# Nanobody swaps against a Brachyspira sensor histidine kinase

Target, a sensor histidine kinase from Brachyspira (possibly a single domain of it): MLIILTKNSFFIIEKPVRIYKASINGTLIKNYNLIIEDDQRHKFFILSSDCLDTIDRGYITICDRIKWNIKSKSPDPFIDFTNYEEGKQ

Starting nanobody, numbered sequentially rather than by an antibody scheme: QVQLQESGGGLVQAGGSLRLSCAASGTTFIPVMSGWYRQAPGKERELVAGILSDGRTYYADSVKSRFTISRDNAKNTVYLQMNSLKPEDTAVYYCAALYRSNLRKHYWGQGTQVTVSS

Predicted starting complex, target first:
Amino acid sequence: MLIILTKNSFFIIEKPVRIYKASINGTLIKNYNLIIEDDQRHKFFILSSDCLDTIDRGYITICDRIKWNIKSKSPDPFIDFTNYEEGKQ
Amino acid sequence: QVQLQESGGGLVQAGGSLRLSCAASGTTFIPVMSGWYRQAPGKERELVAGILSDGRTYYADSVKSRFTISRDNAKNTVYLQMNSLKPEDTAVYYCAALYRSNLRKHYWGQGTQVTVSS
């Protein structure tokens, strides 16, 4: 289970199975999404930014938390992205 | 249809206190997570505090120790106690909730204005 906090929302993802980055085309401004998919194929759009570095840091943060939680006796489901700047929504 | 209604906002002097309430109607279920967000003019909306159905809480660093989130399940109501208010706390405060039936659907109140004068 992950609980993810952003400036604009909060998410509860009970069984995350995939984490990936996707670009959004079809506008004059290129944006990137950080996406988590659960075991029921639901997609959660965690971060959206025109800065790929922001999305890359978010991706690494989530992956590192999942790796930690698998090995830890005291897993921590909370990920705080409230200091991340999101792109326009 | 779930509806959230905030109350308790208003004008208060710096150092004062307010208690915000968020009453849920149209459901008997307790949300998996409830939260308070705020948005000041010209700024992005920011998470202030959150509470899980199991009682775990989160606070933004800017409000930690001054604000307290709580829940009364019998009244289906979430509270934000705001103490030692500062002019920087001036914003529209929004209640939000997530329910187990659809964790991708956020329910939002219409907001309540909090104004802190110096």

Every structure here is a prediction, and each verdict on binding is computed from those structures rather than measured.

## CDR2 and the target's nonpolar strand face

The Arg56→Tyr mutant scores below the starting design, which serves as the current lead. Arg56, in the binder's CDR2, lies against target Phe78. Tyrosine might seem a natural partner for that ring, but the model cannot place the mutant reliably on the target. Arginine's reach, flexibility or charge may matter here more than a second ring would.

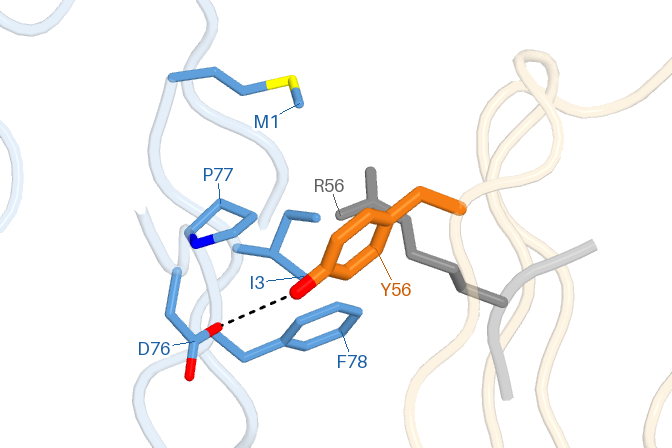
The binder swap Arg56→Tyr near target Ile3, Pro77 and Phe78, with the old side chain in gray, the new one in orange and target residues in blue. These views use one predicted model apiece and draw its polar contacts as dashes; only those that persist from model to model count as bonds in the text.

In CDR1, Met33→Val is predicted to weaken binding. The binder's methionine rests on a nonpolar patch formed by target Leu5, Phe10 and Ile12. With valine the complex is too uncertain for its contacts to be read. Valine is also nonpolar, but it is short and branches close to the backbone, so it probably cannot span the patch.

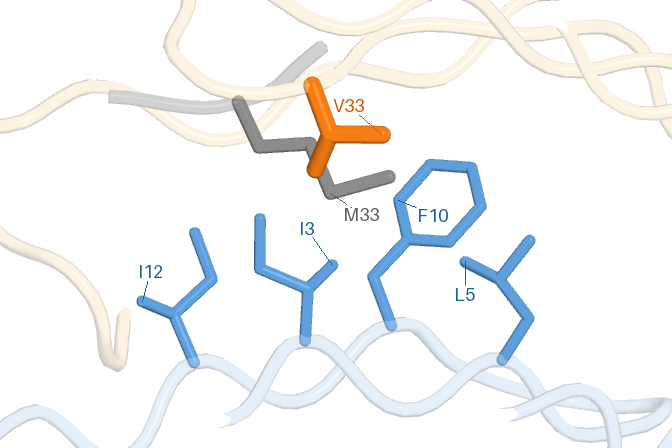
Met33→Val on the binder, with target Ile3, Leu5, Phe10 and Ile12.

A larger residue at the same position, Met33→Tyr, also scores below the current lead. No dependable binding arrangement emerges to replace methionine's contacts with target Leu5, Phe10 and Ile12. Since both a smaller and a larger side chain fare poorly, the likely requirement is shape: methionine can bend to fit an uneven surface, whereas a ring is rigid.

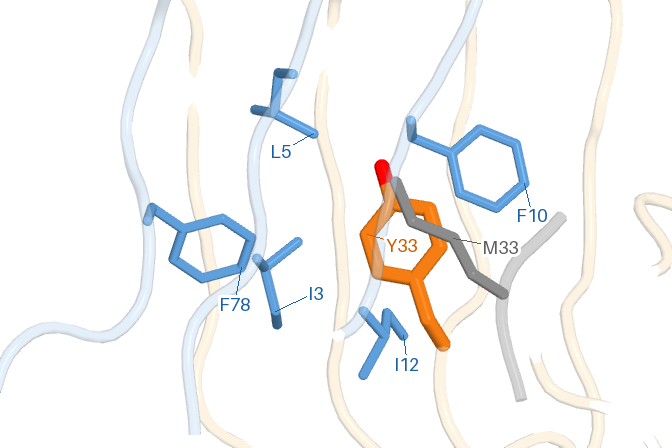
Met33→Tyr on the binder, with target Ile3, Leu5, Phe10, Ile12 and Phe78.

With Ala96→Lys, at the base of CDR3, the nanobody is less likely to bind, by the model. The alanine's methyl group sits against target Phe10, and the lysine mutant has no well-defined position on the target. A long, charged side chain probably finds too little room here, and shielding its charge from water would be costly.

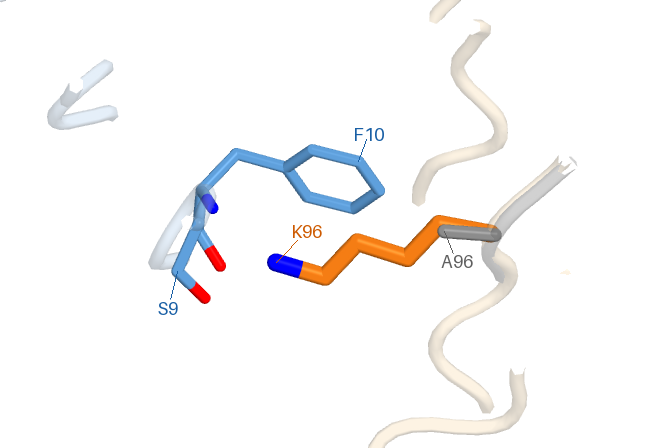
Ala96→Lys laid onto the earlier design's pose, beside target Ser9 and Phe10.

Back in CDR2, Tyr58→Leu is predicted to diminish binding. The binder's tyrosine does two jobs, lying against target Leu5 and Asp80 while hydrogen bonding to Asp80 and Thr82. Leucine offers nonpolar surface but no side-chain hydrogen bonds, and its placement is uncertain. A ring tipped with a hydroxyl seems well suited to this border between nonpolar and polar surface.

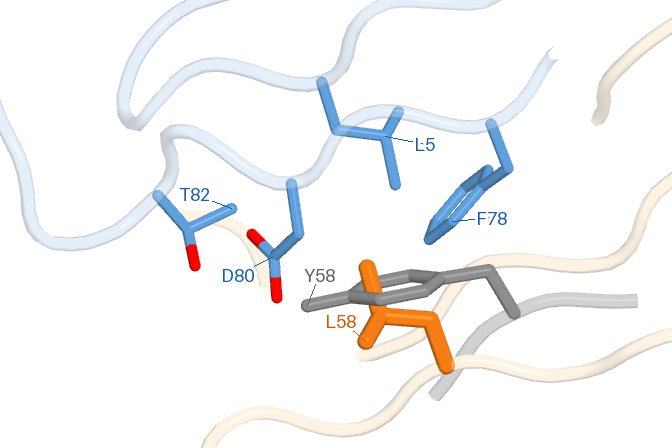
Tyr58→Leu on the binder, with target Leu5, Phe78, Asp80 and Thr82.

The double mutant Leu52→Phe + Leu103→Met scores below the current lead. In the lead, Leu52 of CDR2 meets target Ile3 and Phe78, and Leu103 of CDR3 leans on target Glu14. Both swaps preserve nonpolar character, yet the model settles on no trustworthy complex. Phenylalanine could crowd its neighbours, but the effects of the two swaps cannot be separated.

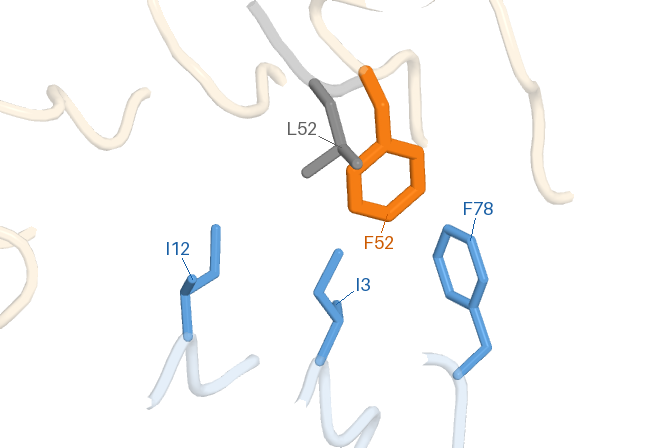
The binder's Leu52→Phe swap, with target Ile3, Ile12 and Phe78.

## CDR3 along the target's Ser9–Glu14 stretch

Leu103→Trp scores about level with the current lead. The binder's tryptophan gives up leucine's contact with target Glu14 and lies against target His42 and Phe44, while binder Arg104 loses its hold on Phe44. Elsewhere, binder Met33 reaches target Phe78, and binder Arg56 hydrogen bonds to the backbone of target Pro75. The gains and losses appear to cancel, and the swap is not kept.

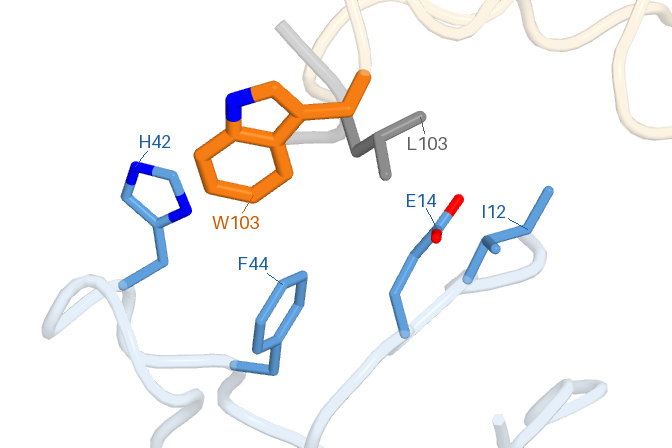
Leu103→Trp on the binder, with target Ile12, Glu14, His42 and Phe44.

Further along CDR3, His106→Arg is predicted to weaken binding. The binder's histidine hydrogen bonds to target Ser9 and to the backbone of target Phe10. Arginine is a capable donor too, but this mutant cannot be positioned with confidence. Bonding to a backbone demands close geometry, and arginine's long side chain probably overshoots.

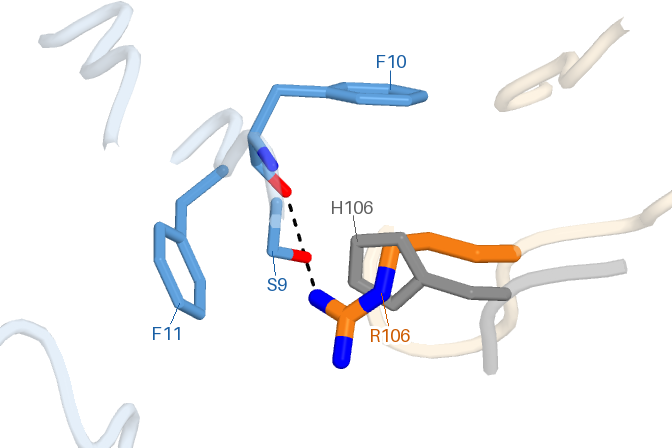
His106→Arg on the binder, with target Ser9, Phe10 and Phe11.

At the same position, His106→Asn is predicted to boost binding greatly, and this mutant becomes the current lead. Asparagine keeps the hydrogen bond to the backbone of target Phe10. It gives up the bond to target Ser9 and instead nestles against both Ser9 and Phe10.

The surroundings shift as well. Binder Leu103 forms a backbone-to-backbone hydrogen bond with target Ile12, and binder Leu98 reaches target Phe11. Framework Tyr37 exchanges its bond to the backbone of target Phe10 for one to that of Thr6 and no longer rests against Ser9, while binder Leu47 leaves target Thr82. A plausible reading is that the compact amide lets CDR3 settle more closely along the target's strand.

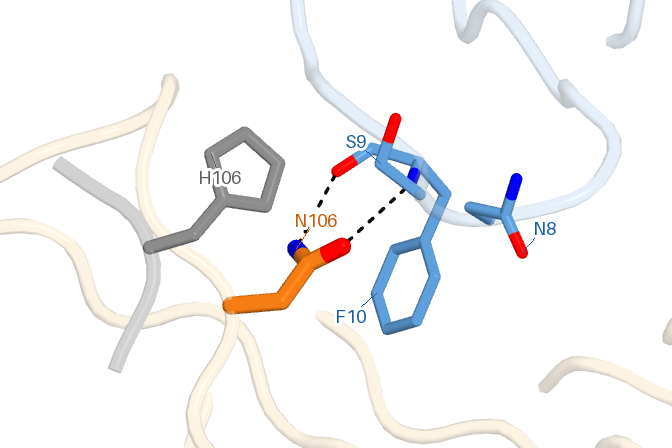
His106→Asn on the binder, with target Asn8, Ser9 and Phe10.

## CDR1 and CDR3 around target Phe10

The Met33→Phe mutant is far less likely to bind, by the model. In the current lead, the binder's methionine touches target Ile3, Phe10 and Phe78, and with phenylalanine no reliable complex forms. Because this ring lacks a hydroxyl, the earlier tyrosine result is hard to blame on polarity alone. Rigid bulk is the likelier difficulty.

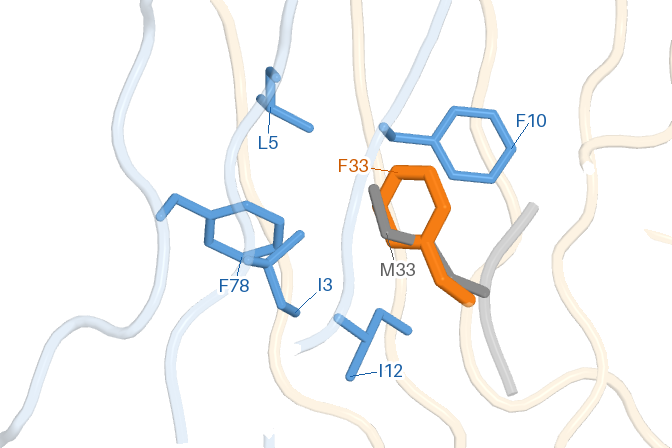
Met33→Phe on the binder, with target Ile3, Leu5, Phe10, Ile12 and Phe78.

Together, Ile30→Ser + Leu103→Pro are predicted to diminish binding. Binder position 30, in CDR1, has no lasting target contact with either side chain. Leu103 lies against target Ile12 and Glu14 and shares a backbone hydrogen bond with Ile12, whereas proline only grazes Phe11, Ile12 and Phe44. Proline lacks a backbone NH and restricts the loop, which could explain the loss, though the swaps are not tested separately. New contacts elsewhere, such as binder Arg104 with target His42, do not make up for it.

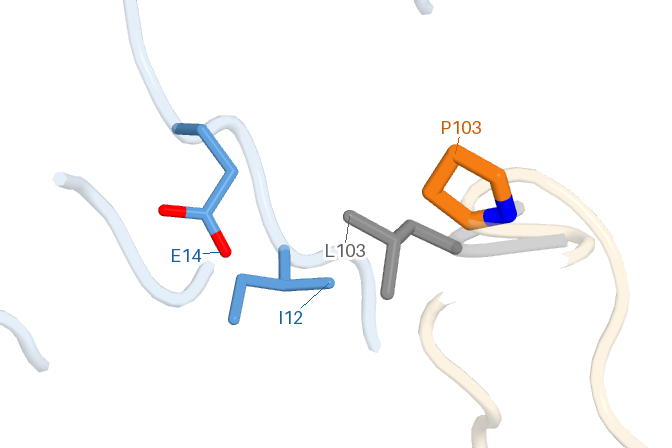
The binder's Leu103→Pro swap, with target Ile12 and Glu14.

Ser34→Asp + Arg104→Leu scores below the current lead. Binder position 34 only brushes target Phe10, before and after. At binder position 104, leucine keeps arginine's contact with target Phe44 but cannot reproduce its hydrogen bond to the backbone of Lys43. Neighbouring Leu103 also lets go of target Ile12 and Glu14, although binder Met33 picks up Ile12. Either a loosened CDR3 or the new charge near Phe10 could be responsible.

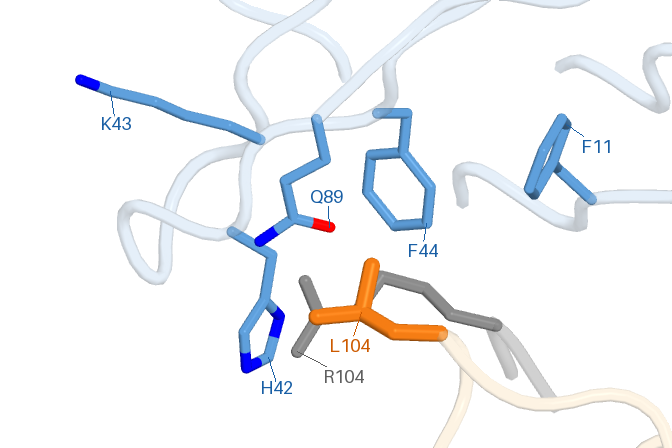
The binder's Arg104→Leu swap, with target Phe11, His42, Lys43 and Phe44.

Asn106→Lys is predicted to weaken binding sharply. The binder's asparagine fits against target Ser9 and Phe10 and bonds to the Phe10 backbone, while the lysine mutant yields no credible docking. The result echoes arginine at this position and suggests that a long, positively charged donor is a poor substitute for a short, neutral one.

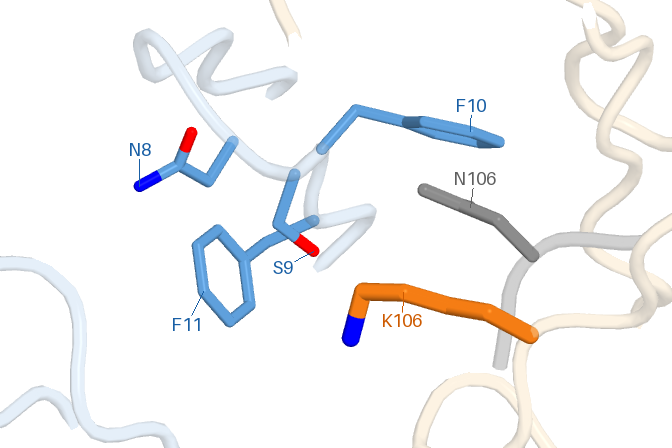
Asn106→Lys on the binder, with target Asn8, Ser9, Phe10 and Phe11.

## The base of CDR3 and the surrounding loops

Ile30→Ser + Leu98→Ala is predicted to strengthen binding, and both swaps pass into the current lead. Binder position 30 still makes no consistent contact. At binder position 98, leucine touches target Phe10, Phe11 and Ile12, whereas alanine touches only Phe10. Meanwhile, binder Met33 gains target Ile12, Arg56 bonds to the backbone of target Pro75, and Arg104 meets target His42. Binder Leu103 loses its backbone bond to Ile12, and Asn106 its contact with Ser9.

A smaller residue at 98 may give its neighbours room to settle, and serine at 30 may remove an unused nonpolar group. Neither swap is tested alone, so the credit belongs to the pair.

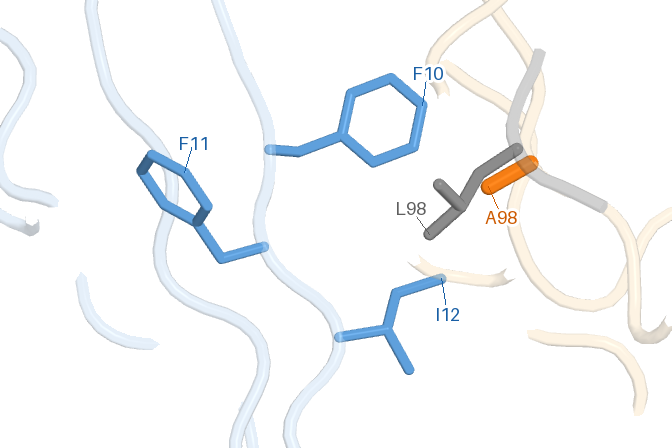
The binder's Leu98→Ala swap, with target Phe10, Phe11 and Ile12.

With Ala97→Val + Arg100→Val, the design is less likely to bind, by the model. Binder position 97 makes only glancing contact with target Phe10 in either form. Arg100, however, forms a salt bridge with target Glu14, and its valine replacement has no stable partner. Losing that charge pair is the most apparent explanation, although the extra bulk at 97 may also contribute.

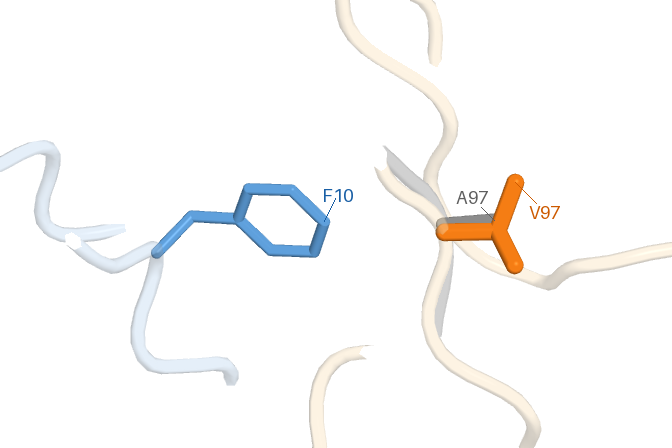
The binder's Ala97→Val swap beside target Phe10.

The mutant Tyr58→Trp + Asn106→Tyr scores far below the current lead. Binder Tyr58 covers target Leu5, Phe78 and Asp80 and hydrogen bonds to Asp80, while binder Asn106 holds the backbone of target Phe10. With both enlarged, the model finds no convincing way to seat the nanobody. Either swap could displace a hydrogen bond, and the damage cannot be assigned to just one.

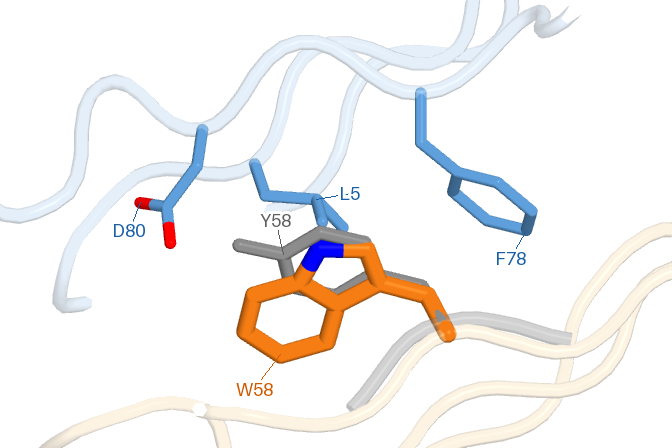
The binder's Tyr58→Trp swap laid onto the earlier design's pose, with target Leu5, Phe78 and Asp80.

Ala98→Asp is predicted to diminish binding. The binder's aspartate keeps alanine's contact with target Phe10 and extends to Ile12, but binder Leu103 loses both target Ile12 and Glu14. A carboxylate pressed against nonpolar side chains probably sheds water without finding a polar partner, so a new contact need not be a favorable one.

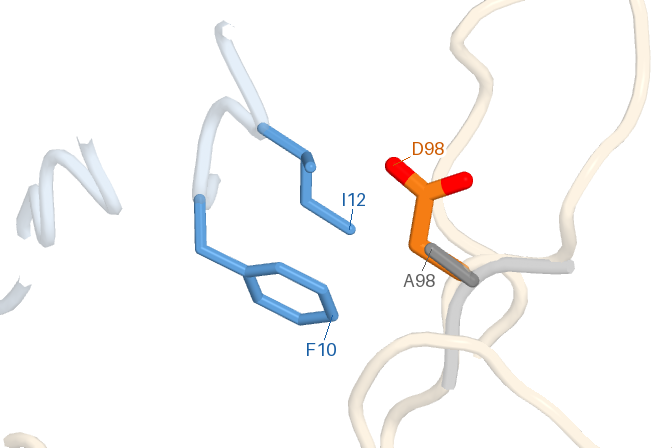
Ala98→Asp on the binder, with target Phe10 and Ile12.

The Leu103→Ser mutant scores below the current lead. Leucine spans target Ile12 and Glu14, whereas serine reaches only Ile12, and binder Met33 loses its own contact with that isoleucine. Given that tryptophan is tolerated here in the starting design, the position seems to need a sizeable nonpolar side chain more than one exact shape.

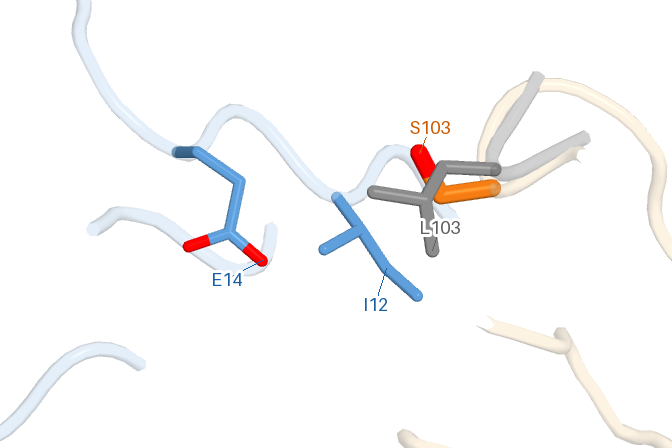
Leu103→Ser on the binder, with target Ile12 and Glu14.

In CDR1, Pro31→Ala is predicted to boost binding, and the swap joins the current lead. Neither residue makes sustained contact with the target, so the contacts do not explain the gain. Removing proline's backbone constraint might help the loop present nearby Met33, but that is conjecture.

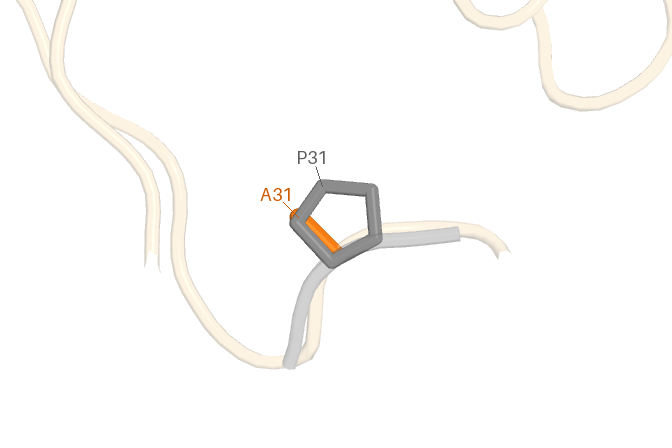
Pro31→Ala on the binder, with no target residue close enough to be drawn.

## The complete interface

The best design overall carries Ile30→Ser + Pro31→Ala + Leu98→Ala + His106→Asn. It scores far above the starting nanobody, and its interface is predicted with confidence.

Its sequence is: QVQLQESGGGLVQAGGSLRLSCAASGTTFSAVMSGWYRQAPGKERELVAGILSDGRTYYADSVKSRFTISRDNAKNTVYLQMNSLKPEDTAVYYCAAAYRSNLRKNYWGQGTQVTVSS

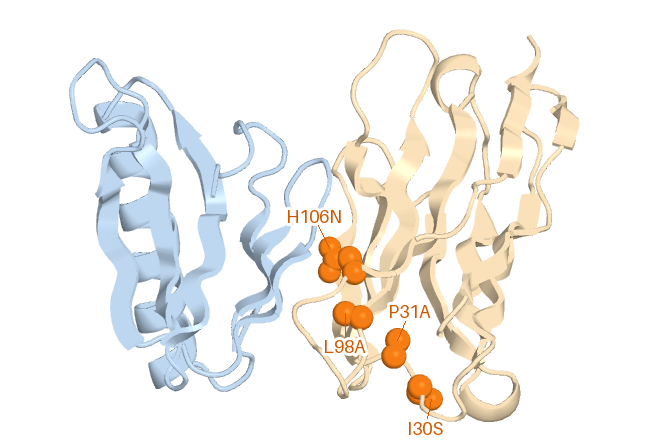
The whole final complex, with the target in pale blue, the binder in pale orange and the side chains that differ from the start as orange spheres.

## What this target wants from a binder

The predictions favor nonpolar cover for the target's strand face of Ile3, Leu5, Phe10, Ile12 and Phe78. Flexible methionine suits binder position 33 better than valine or an aromatic ring. Leu47 and Leu52 extend the cover, and alanines at 96 and 98 sit against target Phe10, although the advantage of alanine at 98 is seen only together with Ser30. Position 103 favors a substantial nonpolar residue such as leucine.

Around that patch, the predictions favor well-placed polar groups. The clearest case is a short, neutral asparagine at binder position 106, bonded to the backbone of target Phe10. Binder Tyr58 bonds to target Asp80, and Arg56 to the backbone of target Pro75. Binder Arg100 pairs with target Glu14, and Arg104 engages target His42 and Phe44, though these two arginines are changed only in double mutants. The framework contributes untested contacts: Tyr37 bonds to the backbone of target Thr6 and Ser9, Trp108 meets target Asn8, and Glu44 forms a salt bridge with target Lys7 while lying near the like charge of target Glu85.

The predictions disfavor charged side chains beside target Phe10, whether at binder position 96, 98 or 106. They also argue against rigid bulk at 33, a small polar residue at 103, and replacements that forfeit the hydrogen bonding of Tyr58. Away from direct contact, they favor alanine over proline at 31, so loop residues that do not touch the target also deserve attention.